# Shaping a nanobody against a BrnT family toxin

A tyrosine sits in a loop of the BrnT family toxin from Desulfomonile tiedjei, just where the chain enters a strand. It offers a ring, a hydroxyl and a stretch of backbone. What can our binder, a 124-residue nanobody with the binding loops CDR1, CDR2 and CDR3, make of such a surface?

Target sequence: MRYVLQDAVFTWDANKAETNLREHSVSFEEACEVFFDPLYEMIEDDSVEGEQRWDFIGYSKANRALFVVGAEQEDDAWRIISARELEKKERLRYEEKDDT

Starting nanobody: QVQLQESGGGLVQAGGSLRLSCAASEHIFSTYDIGWFRQAPGKEREFVAAIKRPGGRKYYADSVKGRFTISRDNAKRTQYLQMSSLKPEDTAVYYCAAISVVVRTFEPANFLYWGQGTQVTVSS

Predicted starting complex, target first:
């Protein structure tokens, strides 16, 4: 699956996107919006050997605070691996850090 | 609060060298891609160079390729633009700016944070 949002290209496995929507109520299309939140955070994810993953935290246009796992691909595209809404404790911690 | 700050501009003779610095806040430096633009009087801002995260791939405008070198110093949260073989047409205000890591094009409208700029003047 290839998805373009503004000037960014995202890819994902269509079956994983379907499972993620069913299990987490987050579409990968919505997850892509996090990358355009001016205050998004990006954290190294070392959970899988042999592939550098990154955790992104930010808001979608629907004002949901999301946790999105992605990996950079060739041609500066980004693969969406999973996405979920932040848990309440995570959201409070993230919102506290972003208050300036 | 200042998120990006350029320094190192000045007057230099053609053929000379100059190094610009872009100091960034911790959030900008750790999260965004940082690039350089320049604007000559009466012209639109044009892309000069950028480092894309992760991976560290470097991109240069054709007009500066081979003459300019971009680099990062993570300890100082600073990105540098080393300019060599300077020409009068390199005269401009140079800006550093920050963009989301997912954006593939370096159009000025896509950049979220901008420095105030530093003047570079190359005399003949």
């Amino acid at each position: 699956m290839r998805y373009v949002l503004q000037d960014a290209v995202f890819t994902w496995d269509a079956n994983k996107a379907e499972t993620n929507l069913r299990e987490h109520s987050v579409s990968f299309e919505e997850a892509c919006e996090v990358f355009f939140d001016p205050l998004y955070e990006m954290i190294e994810d070392d959970s899988v050997e042999g592939e550098q993953r990154w955790d992104f935290i930010g808001y979608s246009k629907a004002n949901r605070a999301l946790f999105v796992v992605g990996a950079e691909q060739e041609d500066d595209a980004w693969r969406i691996i999973s996405a979920r809404e932040l848990e309440k404790k995570e959201r409070l911690r993230y919102e506290e850090k972003d208050d300036t | 609060q200042v998120q990006l700050q350029e320094s190192g501009g000045g007057l230099v003779q053609a053929g000379g060298s100059l190094r610009l610095s872009c100091a960034a806040s911790e959030h900008i430096f750790s999260t965004y891609d940082i690039g350089w633009f320049r604007q000559a009087p009466g012209k639109e801002r044009e892309f000069v160079a950028a480092i894309k995260r992760p991976g560290g791939r470097k991109y240069y405008a054709d007009s500066v390729k081979g003459r300019f070198t971009i680099s990062r110093d993570n300890a100082k949260r600073t990105q540098y633009l080393q300019m060599s073989s300077l020409k009068p047409e390199d005269t401009a205000v140079y800006y550093c700016a920050a963009i989301s890591v997912v954006v593939r094009t370096f159009e000025p409208a896509n950049f979220l944070y901008w420095g105030q700029g530093t003047q570079v003047t190359v005399s003949s």

Residues are numbered sequentially along each chain, without an antibody numbering scheme. Every structure and outcome here is a computed prediction, plausible but never measured.

## Step 1: T105N

Does the T105N variant bind more tightly than the starting design, our first running best? No; predicted binding is weaker. This CDR3 edit trades a branched alcohol for an amide, but neither design can be placed reliably on the target, so contacts cannot tell us why.

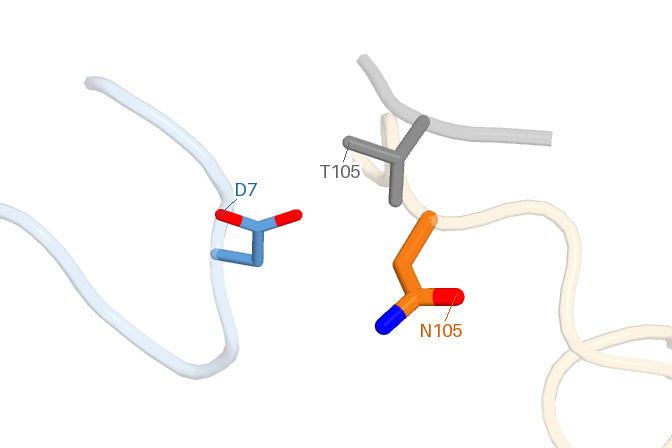
T105N near target Asp7, with the old side chain gray, the new one orange and the target blue. Throughout, dashed lines are the polar contacts of just the one model drawn; some don't hold up in repeat predictions, and the text doesn't count them.

## Step 2: V101P and T105S

Is there any benefit from V101P with T105S, both in CDR3? None; the pair is a predicted liability. Proline removes a backbone NH and serine drops a methyl group, but with the binding geometry still uncertain, neither can be blamed. We keep the starting design.

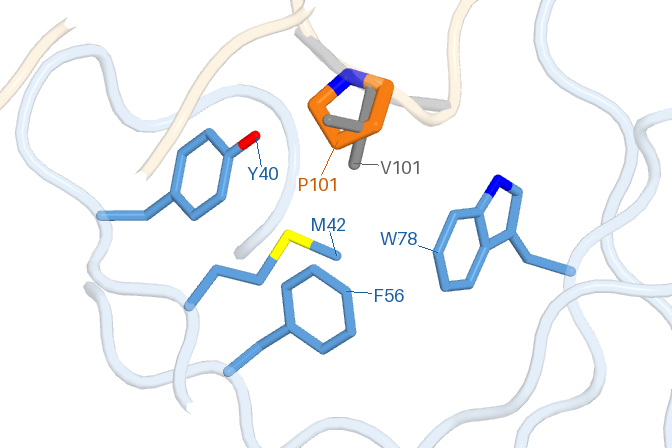
V101P with target Tyr40, Met42, Phe56 and Trp78.

## Step 3: T31N

Is binding impaired by T31N in CDR1? Not at all; it is predicted to improve, and this becomes the running best.

Where Thr31 gave no dependable arrangement, we now have an interface to read. The backbone of binder Asn31 hydrogen-bonds to target Tyr40, while the residue rests against target Glu41 and Met42 and its side chain bonds to the Met42 backbone. The amide probably has the right reach to fasten CDR1 along this strand.

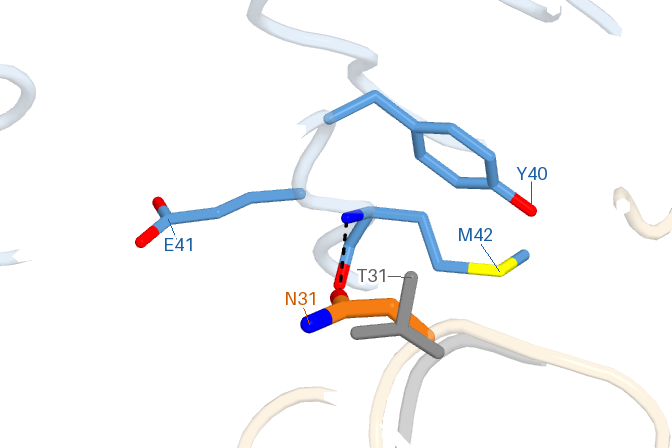
T31N with target Tyr40, Glu41 and Met42.

## Step 4: P54H and V102M

Can a variant with P54H in CDR2 and V102M in CDR3 out-bind the running best? No, it is predicted to fall far short.

Binder Pro54 lay against target Trp54, Glu72 and Trp78, and binder Val102 among target Ala8, Phe10, Phe35, Phe36 and Trp78. Now the nanobody has no clear placement. Both replacements are larger, so crowding is plausible at either position.

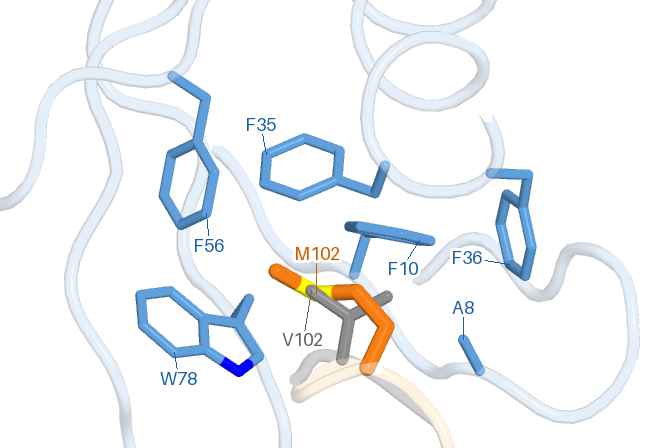
V102M with target Ala8, Phe10, Phe35, Phe36, Phe56 and Trp78.

## Step 5: P54Q

True or false: P54Q would favor binding. False; computed binding is about the same, and proline stays.

Binder Gln54 gives up target Glu72 and Trp78 but still touches target Trp54 and adds a hydrogen bond to it. Other contacts shift in both directions, and the gains seem to offset the losses.

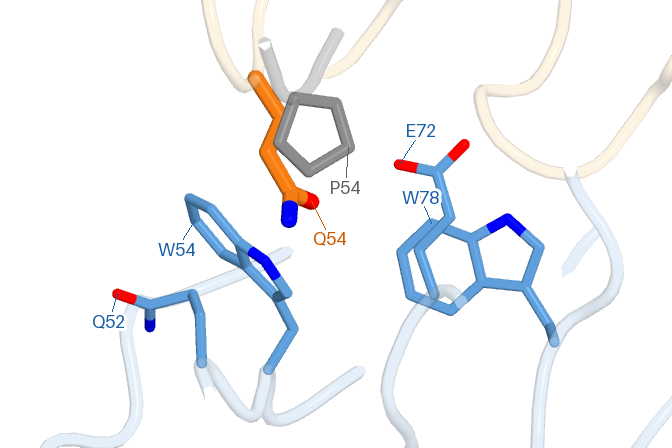
P54Q with target Gln52, Trp54, Glu72 and Trp78.

## Step 6: Y59F

A basic question: what does Y59F in CDR2 do to affinity? It leaves predicted affinity essentially alone. Binder Tyr59 only grazes target Asp76, and phenylalanine, lacking the hydroxyl, finds no lasting partner. That contact apparently matters little at this stage, and we keep tyrosine.

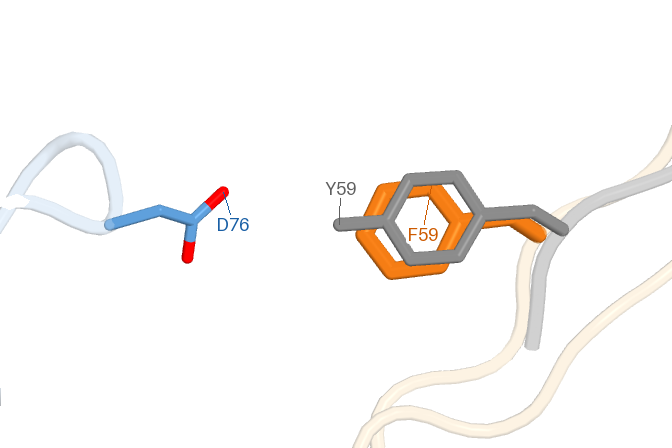
Y59F with target Asp76.

## Step 7: N31V

Does the N31V variant hold the target more tightly than the running best? No; modelled binding is far weaker.

Binder Asn31 engaged target Tyr40, Glu41 and Met42; with valine, the complex is no longer well defined. Valine's side chain cannot hydrogen-bond, which suggests that the amide's bond to the target backbone helps position the whole nanobody.

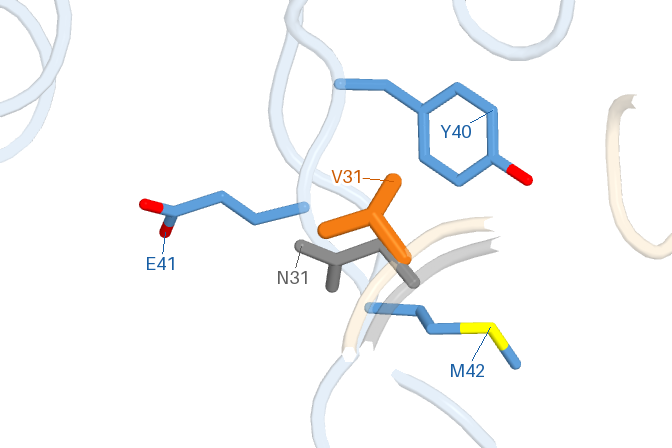
N31V laid onto the earlier design's pose, with target Tyr40, Glu41 and Met42.

## Step 8: H27D and N31V

Any benefit from pairing N31V with H27D, also in CDR1? None; the prediction is a large loss.

Binder His27 bonded to the backbone of target Pro38 and leaned on target Leu39. Neither those contacts nor the ones at binder position 31 can now be traced reliably. Since N31V alone does similar damage, we learn only that aspartate fails to rescue it.

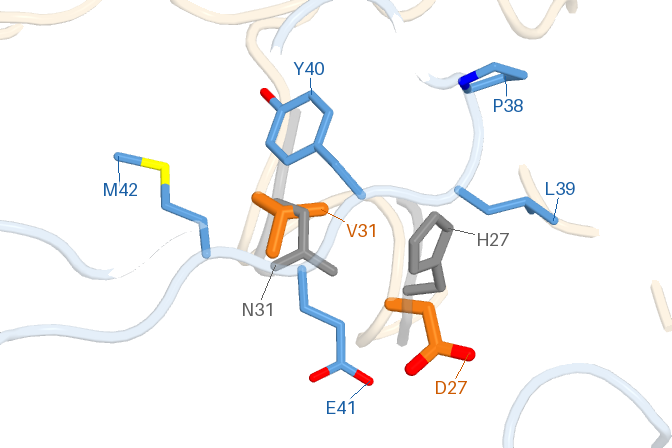
N31V and H27D with target Pro38, Leu39, Tyr40, Glu41 and Met42.

## Step 9: S100Y and Y113I

Is binding impaired by S100Y with Y113I in CDR3? Yes, it is predicted to suffer.

Binder Ser100 bonded to the backbone of target Phe35 and touched Tyr40. The larger Tyr100 bonds to the target's Phe36 backbone instead and spreads over Phe36, Pro38 and Tyr40. Binder Ile113 loses tyrosine's packing and hydrogen bond with target Pro38, and binder Val101 parts from target Trp78. The added aromatic surface seems not to repay these losses.

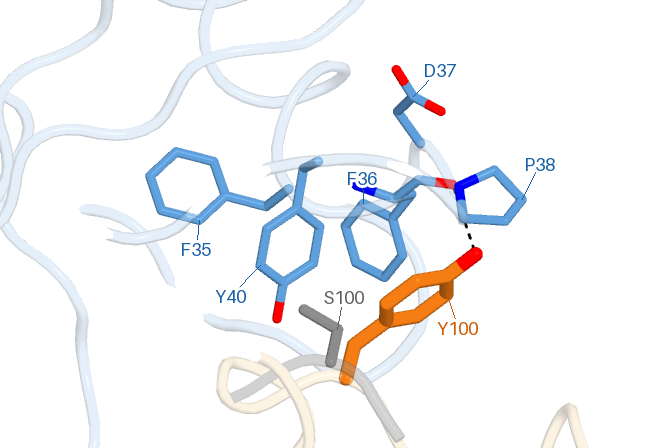
S100Y with target Phe35, Phe36, Asp37, Pro38 and Tyr40.

## Step 10: G55R and R104S

Can G55R in CDR2 with R104S in CDR3 beat the running best? Yes, by a wide predicted margin, and both edits are carried forward.

Binder Gly55 had no steady partner, whereas Arg55 lies against target Glu72. Binder Arg104 hydrogen-bonded to the backbones of target Asp7 and Asp75 and touched Val9 and Asp76, but sat near the target's equally positive Arg2. Ser104 keeps only the Asp76 contact. Relief of repulsion, the new CDR2 contact, or both could explain the gain.

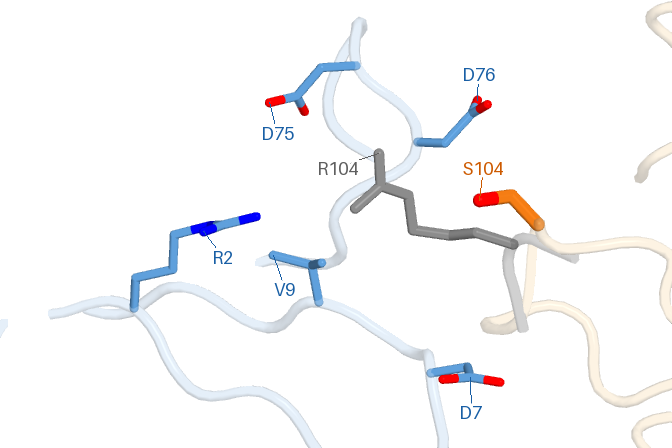
R104S with target Arg2, Asp7, Val9, Asp75 and Asp76.

## Step 11: N31T and R55G

True or false: N31T with R55G would favor binding. False; the pair is expected to disfavor it strongly.

These reversions remove the amide that bonded to target Met42 and the arginine beside target Glu72, and the nanobody's position becomes uncertain again. What remains is the starting design plus R104S, so that edit alone does not settle the interface.

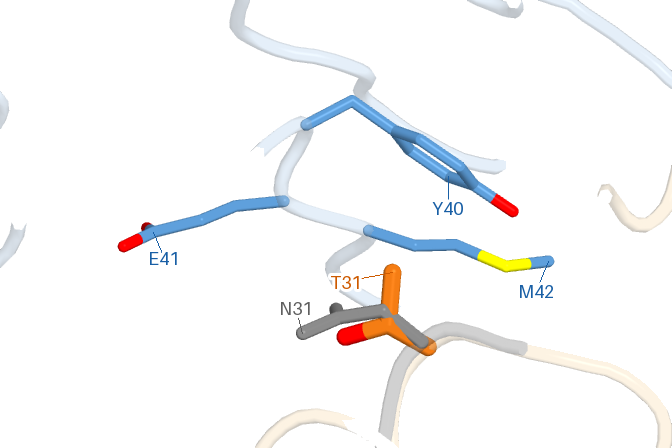
N31T with target Tyr40, Glu41 and Met42.

## Step 12: V102A

What does V102A do to affinity? It raises predicted affinity greatly, giving a new running best.

Binder Val102 touched target Ala8, Phe10, Phe35, Phe36 and Trp78; Ala102 keeps only Phe10 and Phe35. Yet elsewhere binder Lys52 now reaches target Asp76, and binder Leu112 reaches target Pro38. Valine may be too bulky for this aromatic patch, while a lone methyl lets the surrounding loops settle. Touching more neighbors need not mean fitting better.

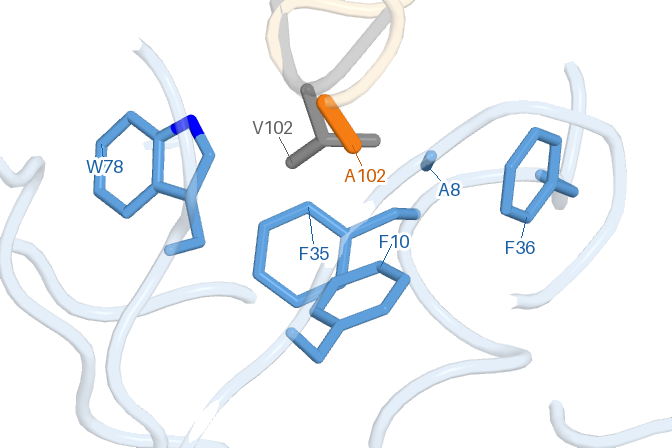
V102A with target Ala8, Phe10, Phe35, Phe36 and Trp78.

## Step 13: S30N and E107L

Do S30N in CDR1 and E107L in CDR3 tighten binding? No, predicted binding is essentially unchanged, and neither is kept. Binder residue 30 merely brushes target Met42 in both forms, and residue 107 has no consistent target contact whether charged or hydrophobic.

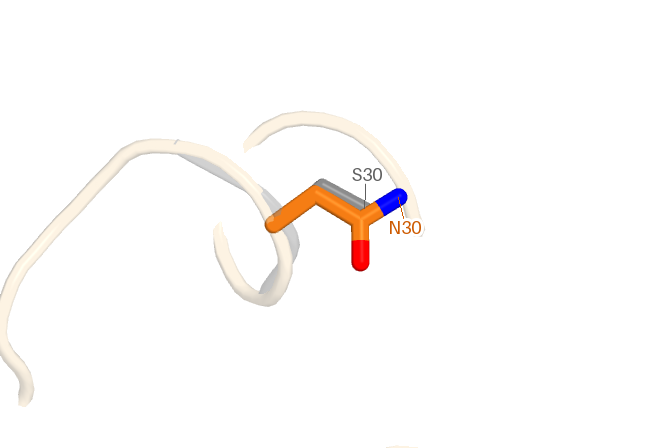
S30N, with no target residue close enough to be drawn.

## Step 14: H27F

Any benefit from H27F? None; it is a computed liability.

Both rings rest on target Leu39. Elsewhere, binder Ser104 leaves target Asp76 and binder Asn110 loses its hydrogen bond to target Asp7, while contacts appear with target Phe35, Asp37 and Glu72. These mixed changes do not clearly explain the loss, though phenylalanine cannot make the side-chain hydrogen bonds that His27 shows in some earlier designs.

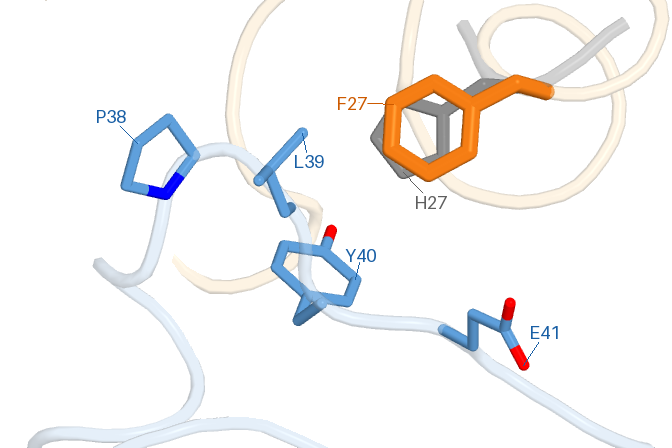
H27F with target Pro38, Leu39, Tyr40 and Glu41.

## Step 15: S30I and N31M

Is binding impaired by S30I with N31M? Yes, severely, according to the prediction.

Binder Ser30 hardly met target Met42, but Asn31 bonded to its backbone, and the variant finds no convincing arrangement. Methionine, like valine, lacks an amide, so position 31 is the likelier culprit, although isoleucine may contribute.

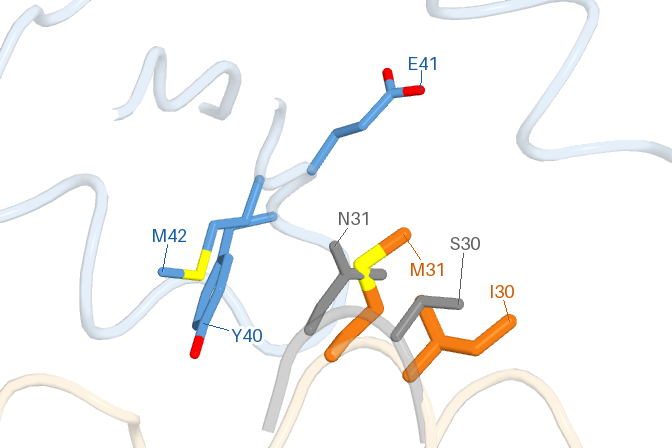
N31M and S30I with target Tyr40, Glu41 and Met42.

## Step 16: P108A

Can the P108A variant out-bind the running best? No, it is a predicted tie, and proline stays. Neither side chain at this CDR3 position keeps contact with the target, and the loop apparently does not depend on proline's rigidity here.

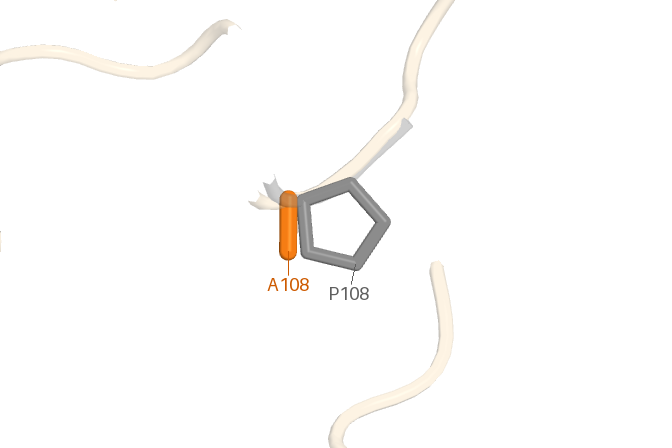
P108A, with no target residue near enough to be shown.

## Step 17: D33S and R55S

True or false: D33S in CDR1 with R55S in CDR2 would favor binding. True, as modelled, and both join the running best.

Binder Arg55 lay against target Glu72 and Glu74; Ser55 instead bonds to Glu72 through its own backbone. Binder Lys52 gains a salt bridge to that glutamate, and binder Asn31 adds packing with target Tyr40 and Met42. Binder residue 33 has no regular target contact either way, but shedding its negative charge may suit this acidic surface or free Lys52. We cannot divide the credit.

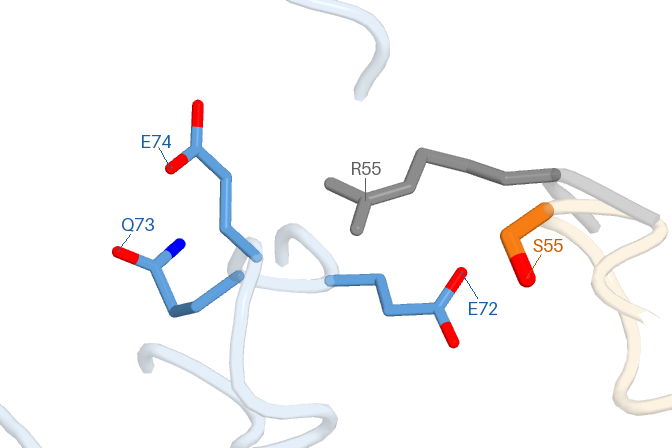
R55S with target Glu72, Gln73 and Glu74.

## Step 18: Y32S and P54F

What do Y32S in CDR1 and P54F in CDR2 do to affinity? They sharply reduce predicted affinity, and neither is kept.

Binder Tyr32 bonded to the backbone of target Pro38 and lay against Tyr40; Ser32 loses the bond and scarcely reaches Tyr40. Binder Phe54 retains proline's contacts with target Met42, Trp54 and Trp78 but loses Glu72. Binder Val101 also slips from target Tyr40. The missing tyrosine is a plausible cause, though the bulkier phenylalanine may share the blame.

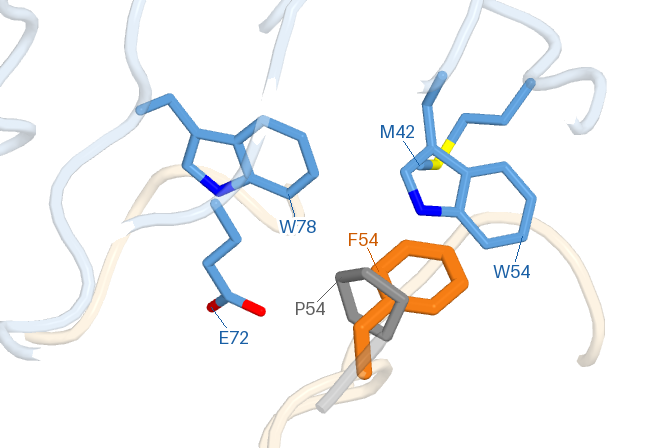
P54F with target Met42, Trp54, Glu72 and Trp78.

## What does this target want?

The overall best comes from step 17. It differs from the start by T31N, D33S, G55S, V102A and R104S, and is predicted to bind far better, with a well-defined interface.

Final nanobody: QVQLQESGGGLVQAGGSLRLSCAASEHIFSNYSIGWFRQAPGKEREFVAAIKRPSGRKYYADSVKGRFTISRDNAKRTQYLQMSSLKPEDTAVYYCAAISVAVSTFEPANFLYWGQGTQVTVSS

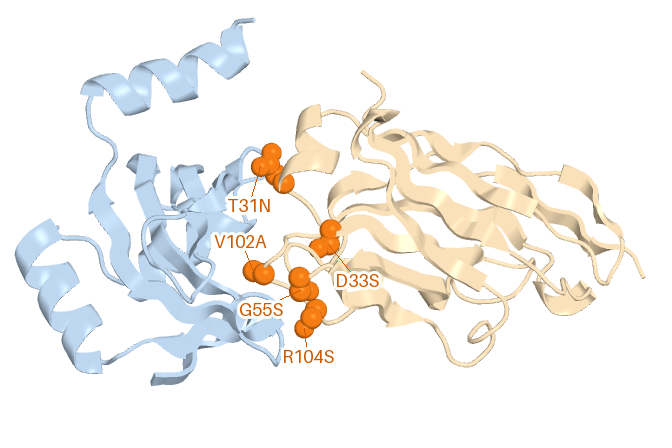
The whole final complex, with the target pale blue, the binder pale orange and the side chains that differ from the start as orange spheres.

The predictions favor hydrogen bonds to the target's backbone from Pro38 to Met42. Asparagine at binder position 31 is the clearest preference, supported by binder His27, Tyr32 and Tyr113, whose polar rings all bond to the backbone of target Pro38.

Against the target's aromatic patch, they favor compact CDR3 side chains. Binder Val101 nestles among target Tyr40, Met42, Phe56 and Trp78, while binder Ser100 and Val103 meet target Phe35 and Phe36 respectively. At binder position 102, alanine does much better than valine.

In CDR2, the favored design sets binder Pro54 against the target's tryptophans, where glutamine is also tolerated. It meets target Glu72 with binder Lys52 and Ser55, and target Asp76 with binder Arg57 and Tyr59, although Lys52 and Arg57 are never varied.

The predictions argue against threonine or hydrophobic side chains at binder position 31 and phenylalanine at 27. Less certainly, because the edits come in pairs, they discourage large residues at 100 and 102, loss of the tyrosines at 32 and 113, and a positive charge at 104 near target Arg2.